A phenylalanine sits in a loop of RlpA, a probable endolytic peptidoglycan transglycosylase from Flavobacterium, and the 93-residue minibinder discussed here starts out gathered around its ring. All the complexes below are models, and every binding outcome is a prediction drawn from them rather than a measurement.

Target sequence: MKKILLYILFFFSITAVAQENPEIKEQDAECSFKLYKENAHASYYHNKFNGRKTASGKKFDNNKLTAAHKKLPFGTILKVTNPKNKKFVIVEVIDRGPFINGREIDLTEKAFMDIASNKGSGVINVQIEIMEK

Starting binder: SKEELKEYADYLISLLREIDDEFDEYKESELGDLSYTIVDIFTEGYIVLKLLNPEEIKNILLDLEKKIGKKAEEYGIDFEGMKETIKNRVKNN

The two are predicted to dock like this:
Amino acid sequence: MKKILLYILFFFSITAVAQENPEIKEQDAECSFKLYKENAHASYYHNKFNGRKTASGKKFDNNKLTAAHKKLPFGTILKVTNPKNKKFVIVEVIDRGPFINGREIDLTEKAFMDIASNKGSGVINVQIEIMEK
Amino acid sequence: SKEELKEYADYLISLLREIDDEFDEYKESELGDLSYTIVDIFTEGYIVLKLLNPEEIKNILLDLEKKIGKKAEEYGIDFEGMKETIKNRVKNN
């Protein structure tokens, strides 16, 4: 009887977690992403900028998942996808830039390297999607 | 103190003069990093101006902004975006 009750509670806990965080429902319920730009050029920050006060006032950390964008509001959540390998990263806009003409977004080194096809490349083409509120 | 802030402003101006003098020596791969550095130095400079209100330093910063901005545009840097960022960072401090 106690073993059966423990099994039922364990199964119910798994079901409750799945119900709260279903792979598809969780994505649909928590956020949806809207296409913002395709074929955007993404680059990344040098480590020397660690500790820099960004334009939002947050401190820069190249090991976190954040981005610079010239226009998107600070706090905007982006899904940045490398179409060559289909890898993606979720980043928060905390800074302004890049200021090099033709570059759309600068990522932290961690975010960039998580999706880069060639880790020696300084620039990759990405798809950018914005999380809808 | 006011004296420490003036010394800091003079230091920031010296950095901008070096950037202006050596702008053509930067590699294309370095220009992205340089643009962030330029934004930071001007931001700090204008924050110091808000505290000291010295007309001479203001005129020097505006002149350097014009010189560096002209070179930045020649090298494909969006200096108008940098100026907007500087202005907003200064306003929020």
């Amino acid at each position: 009887m106690k073993k059966i009750l423990l099994y039922i509670l364990f199964f119910f806990s798994i079901t409750a977690v799945a119900q709260e965080n279903p792979e598809i429902k969780e994505q649909d319920a928590e956020c949806s992403f809207k296409l913002y730009k395709e074929n955007a050029h993404a680059s990344y920050y040098h480590n020397k900028f660690n500790g820099r006060k960004t334009a939002s006032g947050k401190k820069f950390d190249n090991n976190k998942l954040t981005a610079a964008h010239k226009k998107l509001p600070f706090g905007t959540i982006l899904k940045v996808t490398n179409p060559k390998n289909k890898k993606f990263v979720i980043v928060e806009v905390i800074d302004r830039g890049p200021f090099i003409n033709g570059r759309e977004i600068d990522l932290t080194e961690k975010a960039f390297m998580d999706i880069a096809s060639n880790k020696g490349s300084g620039v990759i083409n990405v798809q950018i999607e914005i999380m809808e509120k | 103190s006011k004296e420490e802030l003036k010394e800091y402003a003079d230091y920031l101006i010296s950095l901008l003069r070096e950037i202006d003098d050596e702008f053509d020596e930067y590699k294309e791969s370095e220009l992205g990093d340089l643009s962030y550095t330029i934004v930071d130095i001007f931001t700090e400079g204008y924050i110091v101006l808000k505290l000291l209100n010295p007309e001479e330093i203001k005129n020097i910063l505006l002149d350097l902004e014009k010189k560096i901005g002209k070179k930045a545009e020649e090298y494909g840097i969006d200096f108008e975006g940098m100026k907007e960022t500087i202005k907003n960072r200064v306003k929020n401090n």

That phenylalanine is the target's F99, which meets the binder's second helix, fourth helix and a loop. Nearby, the target offers the aromatic Y45 and F49 and the positively charged K48, R52 and K70. Each variant is compared with the parent sequence, meaning the best design so far.

## Positions 82 and 93

Changing M to Y at position 82 and N to S at position 93 makes a far poorer predicted binder. In the parent sequence, M82 of the fourth helix lies against the target's F99, and the terminal N93 hydrogen bonds to the target's K53. The variant has no reliable placement. A rigid ring may fit badly where methionine can flex, and serine has a shorter reach, but the effects cannot be separated.

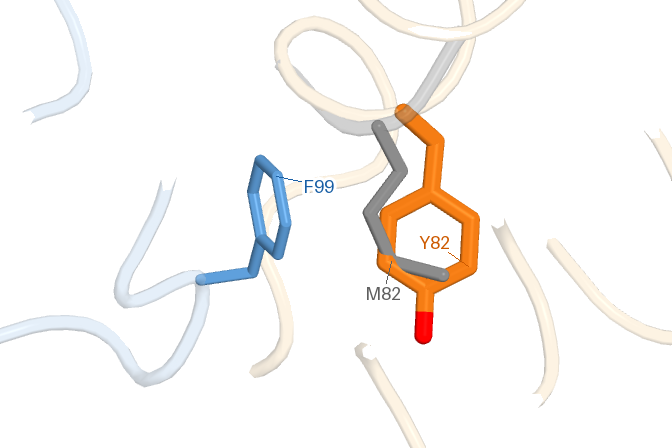
M to Y at position 82, laid onto the earlier pose beside target F99, with the old side chain gray, the new one orange and the target blue. Throughout, dashed lines are the polar contacts of just the one model drawn; some don't hold up in repeat predictions, and the text doesn't count them.

## Positions 36 and 85

Y to W at position 36, with T to V at position 85, is strongly disfavored by the calculation. The binder's Y36 nestles among target residues Y45, F49, R52, G97 and F99 and hydrogen bonds to D106, while its T85 touches R96 and F99. Both edits remove a hydroxyl, and tryptophan adds bulk. Either could explain why the model cannot place this variant with confidence.

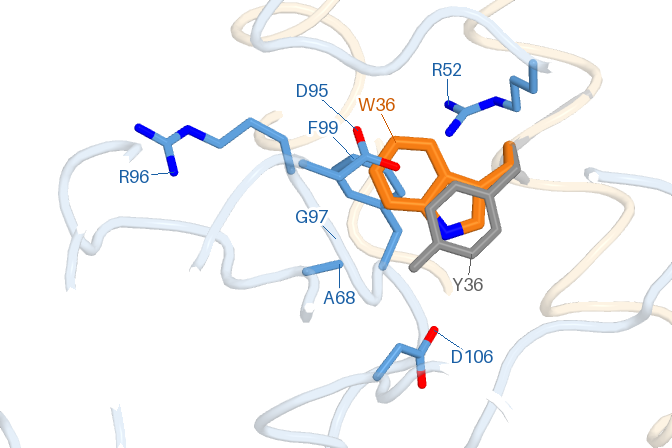
Y to W at position 36, laid onto the earlier pose among target residues including R52, F99 and D106.

## Lysine at position 36

On its own, Y to K at position 36 is computed to be highly unfavorable. Lysine could in principle pair with the target's D106, but no dependable pose emerges. A thin, charged chain is probably a poor substitute for a ring among the target's aromatic residues.

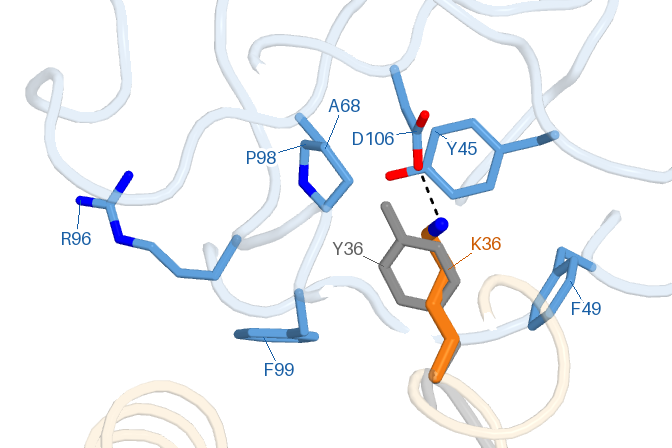
Y to K at position 36, with target residues including Y45, F49, F99 and D106.

## Positions 35 and 39

The pairing of S to V at position 35 and V to I at position 39 is a much poorer predicted binder. The original residues sit a turn apart on the second helix, both against the target's F99. Enlarging them together may crowd that ring, though the variant's placement is too uncertain to tell.

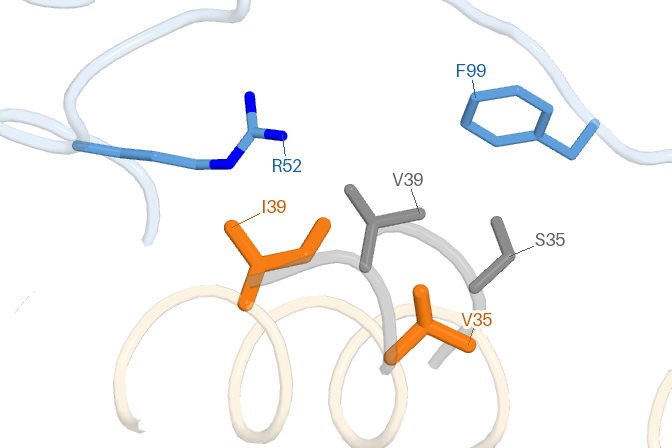
S to V at position 35 and V to I at position 39, laid onto the earlier pose near target R52 and F99.

## Isoleucine at position 36

The calculation heavily disfavors Y to I at position 36, and again finds no convincing pose. Isoleucine is hydrophobic, but it has neither tyrosine's flat face nor a hydroxyl to reach the target's D106. Hydrophobicity alone seems insufficient here.

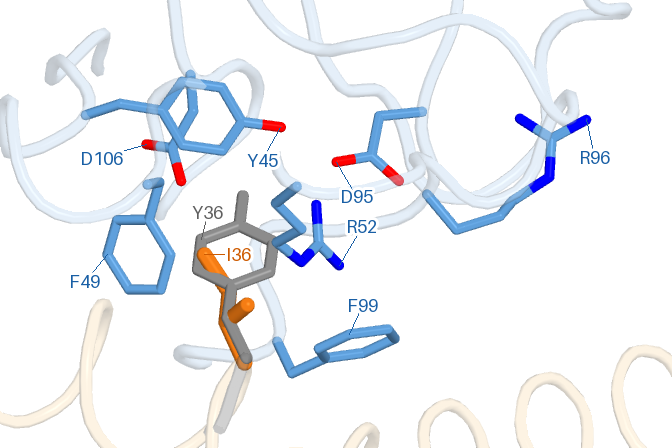
Y to I at position 36, with target residues including Y45, F49, R52 and D106.

## Tyrosine at position 39

V to Y at position 39 is computed to be unfavorable. The tyrosine touches the target's F99, as valine does, but the binder's S35 loses that ring and its R89 loses a hydrogen bond to the target's K53 backbone. R89 also leaves the similarly charged target R52, a relief that apparently does not compensate. The extra bulk seems to disturb neighboring contacts.

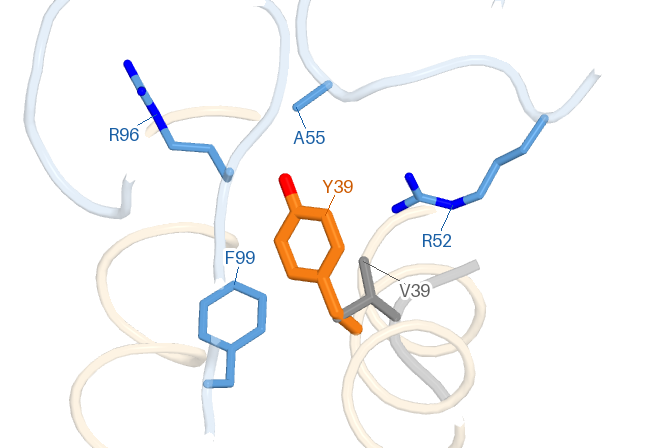
V to Y at position 39, near target R52, A55, R96 and F99.

## Position 33

With D to L at position 33, the design is a poorer predicted binder. The aspartate, on the second helix, rests against the target's K48 and F49 and forms a salt bridge with K48. Leucine retains only F49, the pose shifts, and the binder's D78 no longer packs against the target's F99. Losing the charge pair is a plausible cause.

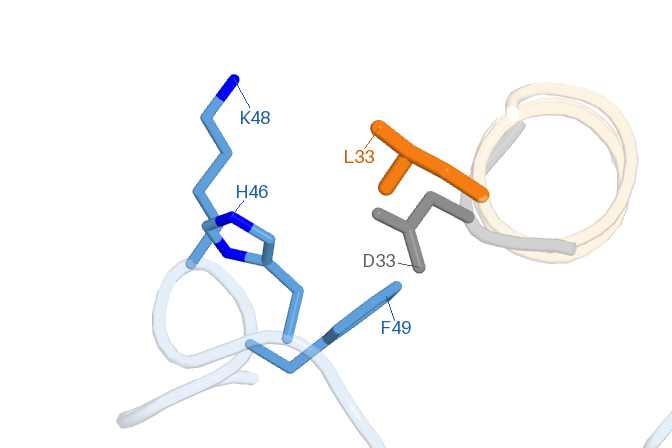
D to L at position 33, beside target H46, K48 and F49.

## Position 48

V to I at position 48 is favored by the calculation and joins the parent sequence. Neither side chain at this second-helix position makes lasting contact with the target, so the interface does not explain the gain. The added carbon might improve packing within the binder.

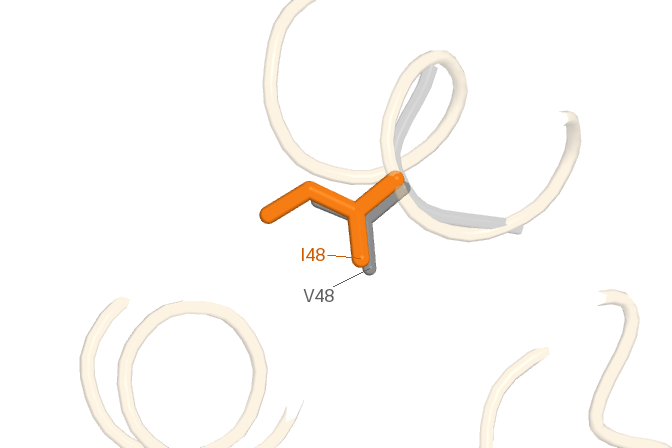
V to I at position 48, with no target residue close enough to draw.

## Alanine at position 35

S to A at position 35 gives a far poorer predicted binder. Alanine still touches the target's F99, but the binder settles into a different pose. Only a hydroxyl is removed, and the contacts do not reveal why it matters so much.

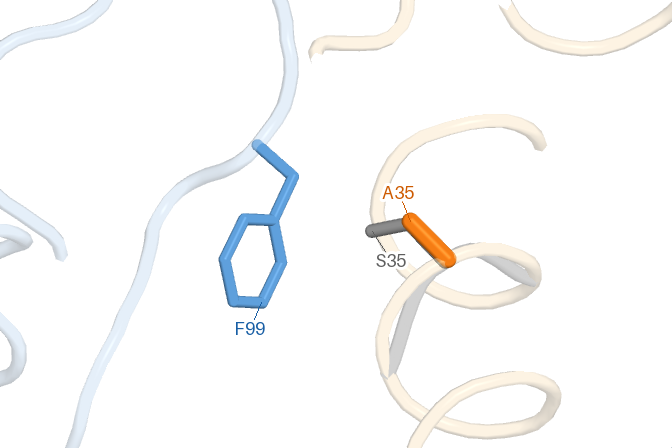
S to A at position 35 beside target F99, with the old binder laid onto the new pose.

## Position 33 in the I48 background

Made in the updated parent sequence, D to L at position 33 is disfavored by the calculation. Leucine now reaches the target's I8 as well as F49, but the K48 salt bridge is gone, as is the hydrogen bond from the binder's R89 to the target's K53 backbone. Added hydrophobic contact does not appear to replace the charge pair.

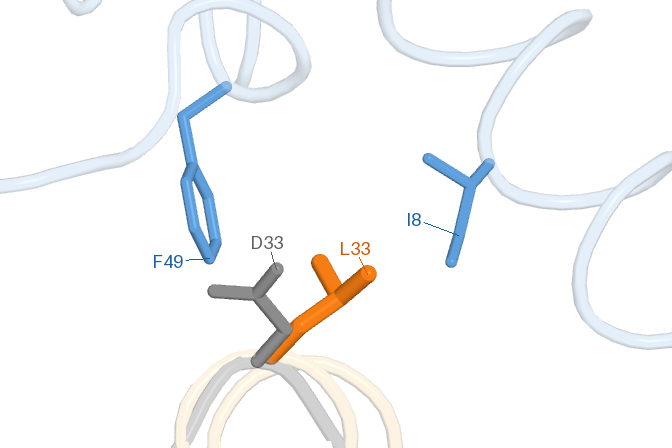
D to L at position 33 near target I8 and F49, with the old binder laid onto the new pose.

## Positions 76 and 89

Together, G to L at position 76 and R to V at position 89 are computed to be very unfavorable, leaving no trustworthy pose. The binder's G76 sits in a loop and hydrogen bonds through its backbone to the target's N101, in a geometry leucine may not tolerate. Valine also lacks the length that lets R89 reach the target's A55 and K53 backbone. Either edit could be responsible.

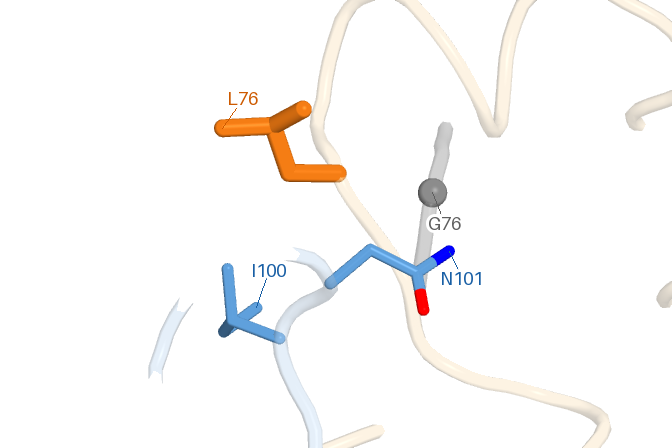
G to L at position 76, next to target I100 and N101.

## Arginine at position 36

Y to R at position 36 is strongly disfavored by the calculation. Arginine forms a salt bridge with the target's D106 and touches Y45, but gives up tyrosine's packing with F49, R52, G97 and F99. The binder's D33 trades the target's K48 for H46, and its R89 loses the bond to the K53 backbone. Satisfying D106 seems of little use without a well-fitting ring.

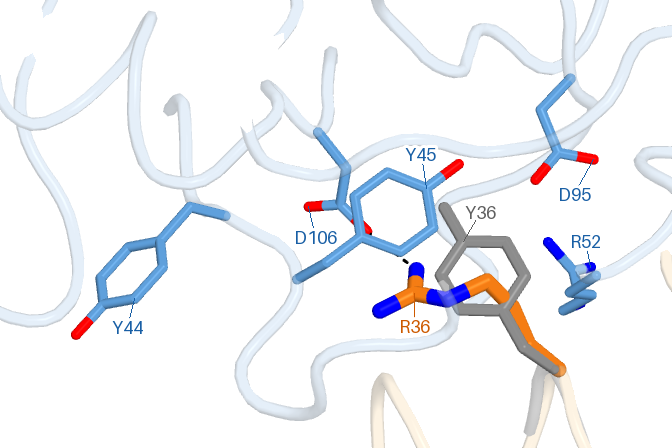
Y to R at position 36 near target Y45, R52 and D106, with the old binder laid onto the new pose.

## Positions 37 and 81

Combining T to I at position 37 with G to S at position 81 yields a better predicted binder, and both edits are carried forward. Threonine only grazes the target's F49, whereas isoleucine packs against I4, I8 and F49, a hydrophobic patch that suits it. On the fourth helix, serine turns glycine's marginal contact with the target's F99 into packing against F99 and K70, although the binder's D78 stops packing on F99. Both edits plausibly fill spare room, and neither can be credited alone.

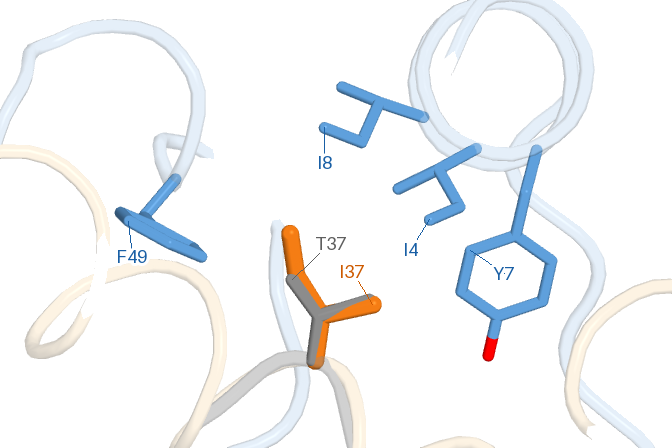
T to I at position 37 near target I4, Y7, I8 and F49, with the old binder laid onto the new pose.

## Positions 19 and 39

I to V at position 19 plus V to F at position 39 is computed to be highly unfavorable. On the first helix, the shorter valine loses the target's I4. Phenylalanine keeps the target's F99 and adds A55, but the pose moves: the binder's Y11 and L15 stop packing on the target's Y7, and its D33 stops packing on K48. Crowding at position 39 would fit the tyrosine result, though position 19 may contribute.

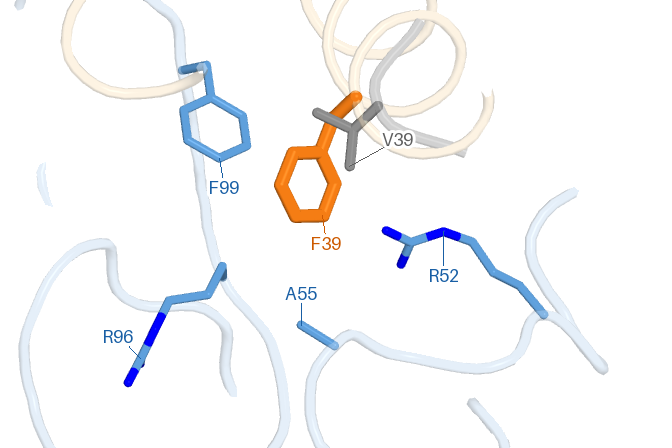
V to F at position 39, near target R52, A55, R96 and F99.

## Position 22

The variant with E to I at position 22 is a poorer predicted binder. This first-helix glutamate just brushes the target's M1, and isoleucine makes no persistent contact. So small a change in contacts explains little, though an exposed position may simply prefer a polar residue.

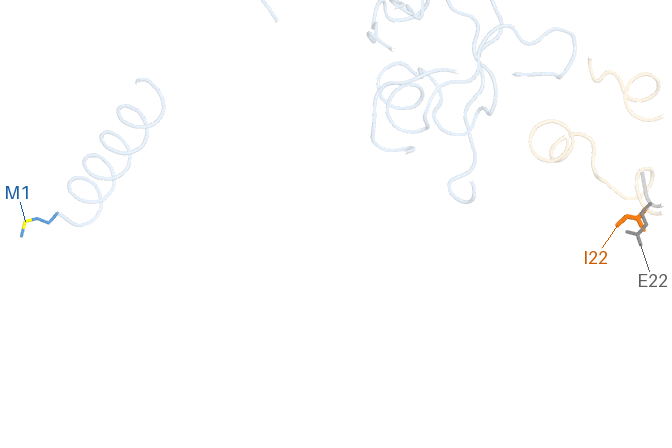
E to I at position 22, near target M1.

## Positions 11 and 37

The calculation disfavors Y to V at position 11 combined with I to W at position 37. Valine still packs against the target's Y7 but cannot make tyrosine's hydrogen bond to its backbone. Tryptophan keeps the target's I8 and F49 while exchanging I4 for K48. The cost could come from the lost bond, the bulkier ring or both.

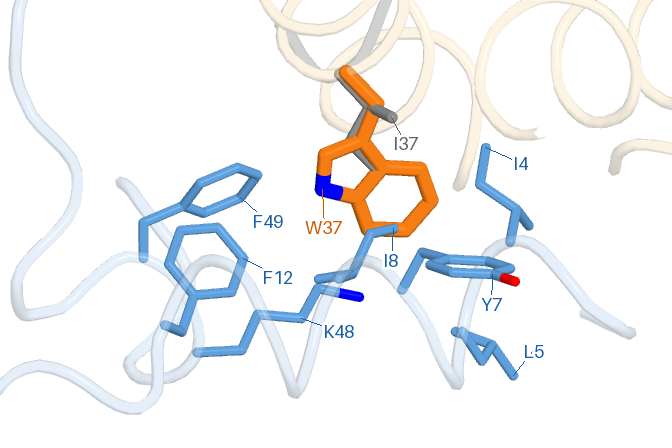
I to W at position 37, among target residues including I4, I8, K48 and F49.

## Position 18

E to Q at position 18 is computed to be roughly neutral, and the parent sequence stays as it is. Glutamate hydrogen bonds to the target's M1 backbone and touches K3. Glutamine holds neither contact, and the binder's Y11 also loses its packing on the target's Y7, which suggests these peripheral contacts count for little.

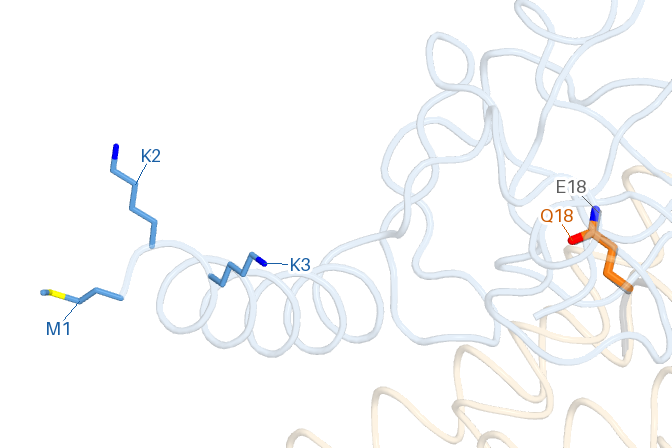
E to Q at position 18, beside target M1, K2 and K3.

## What the target wants

The best design carries V to I at position 48, T to I at position 37 and G to S at position 81. It is a far better predicted binder than the starting design, and its interface is modeled with confidence.

Final binder: SKEELKEYADYLISLLREIDDEFDEYKESELGDLSYIIVDIFTEGYIILKLLNPEEIKNILLDLEKKIGKKAEEYGIDFESMKETIKNRVKNN

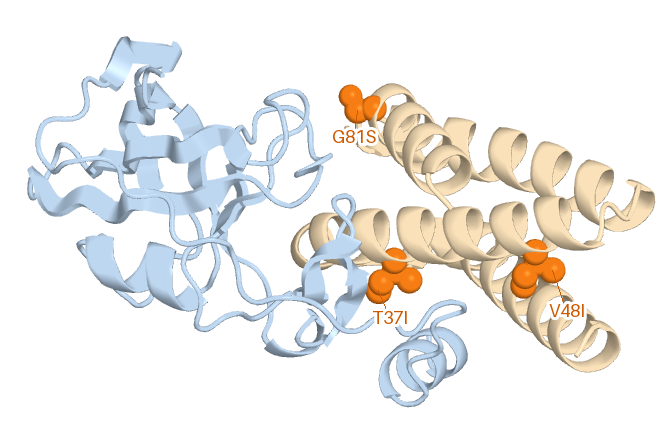
The final complex, with the target pale blue, the binder pale orange and the side chains that differ from the start as orange spheres.

Above all, the predictions favor tyrosine at binder position 36, with its ring among the target's Y45, F49 and F99 and its hydroxyl at D106. Around F99 they favor serine at 35 and a compact valine at 39, and at 33 an aspartate to pair with the target's K48.

Evidence from paired edits supports isoleucine at 37 against the target's I4, I8 and F49, and serine at 81 beside K70 and F99. It also argues, less firmly, for keeping the binder's G76, M82, T85 and R89. The binder's D40 and D78 form salt bridges with the target's R52 and K70 but remain untested. Away from the interface, isoleucine is preferred to valine at 48.

The calculation advises against replacing the tyrosine at 36, putting a large ring at 39, trimming serine 35 to alanine, or swapping the acids at 33 and 22 for hydrophobic side chains.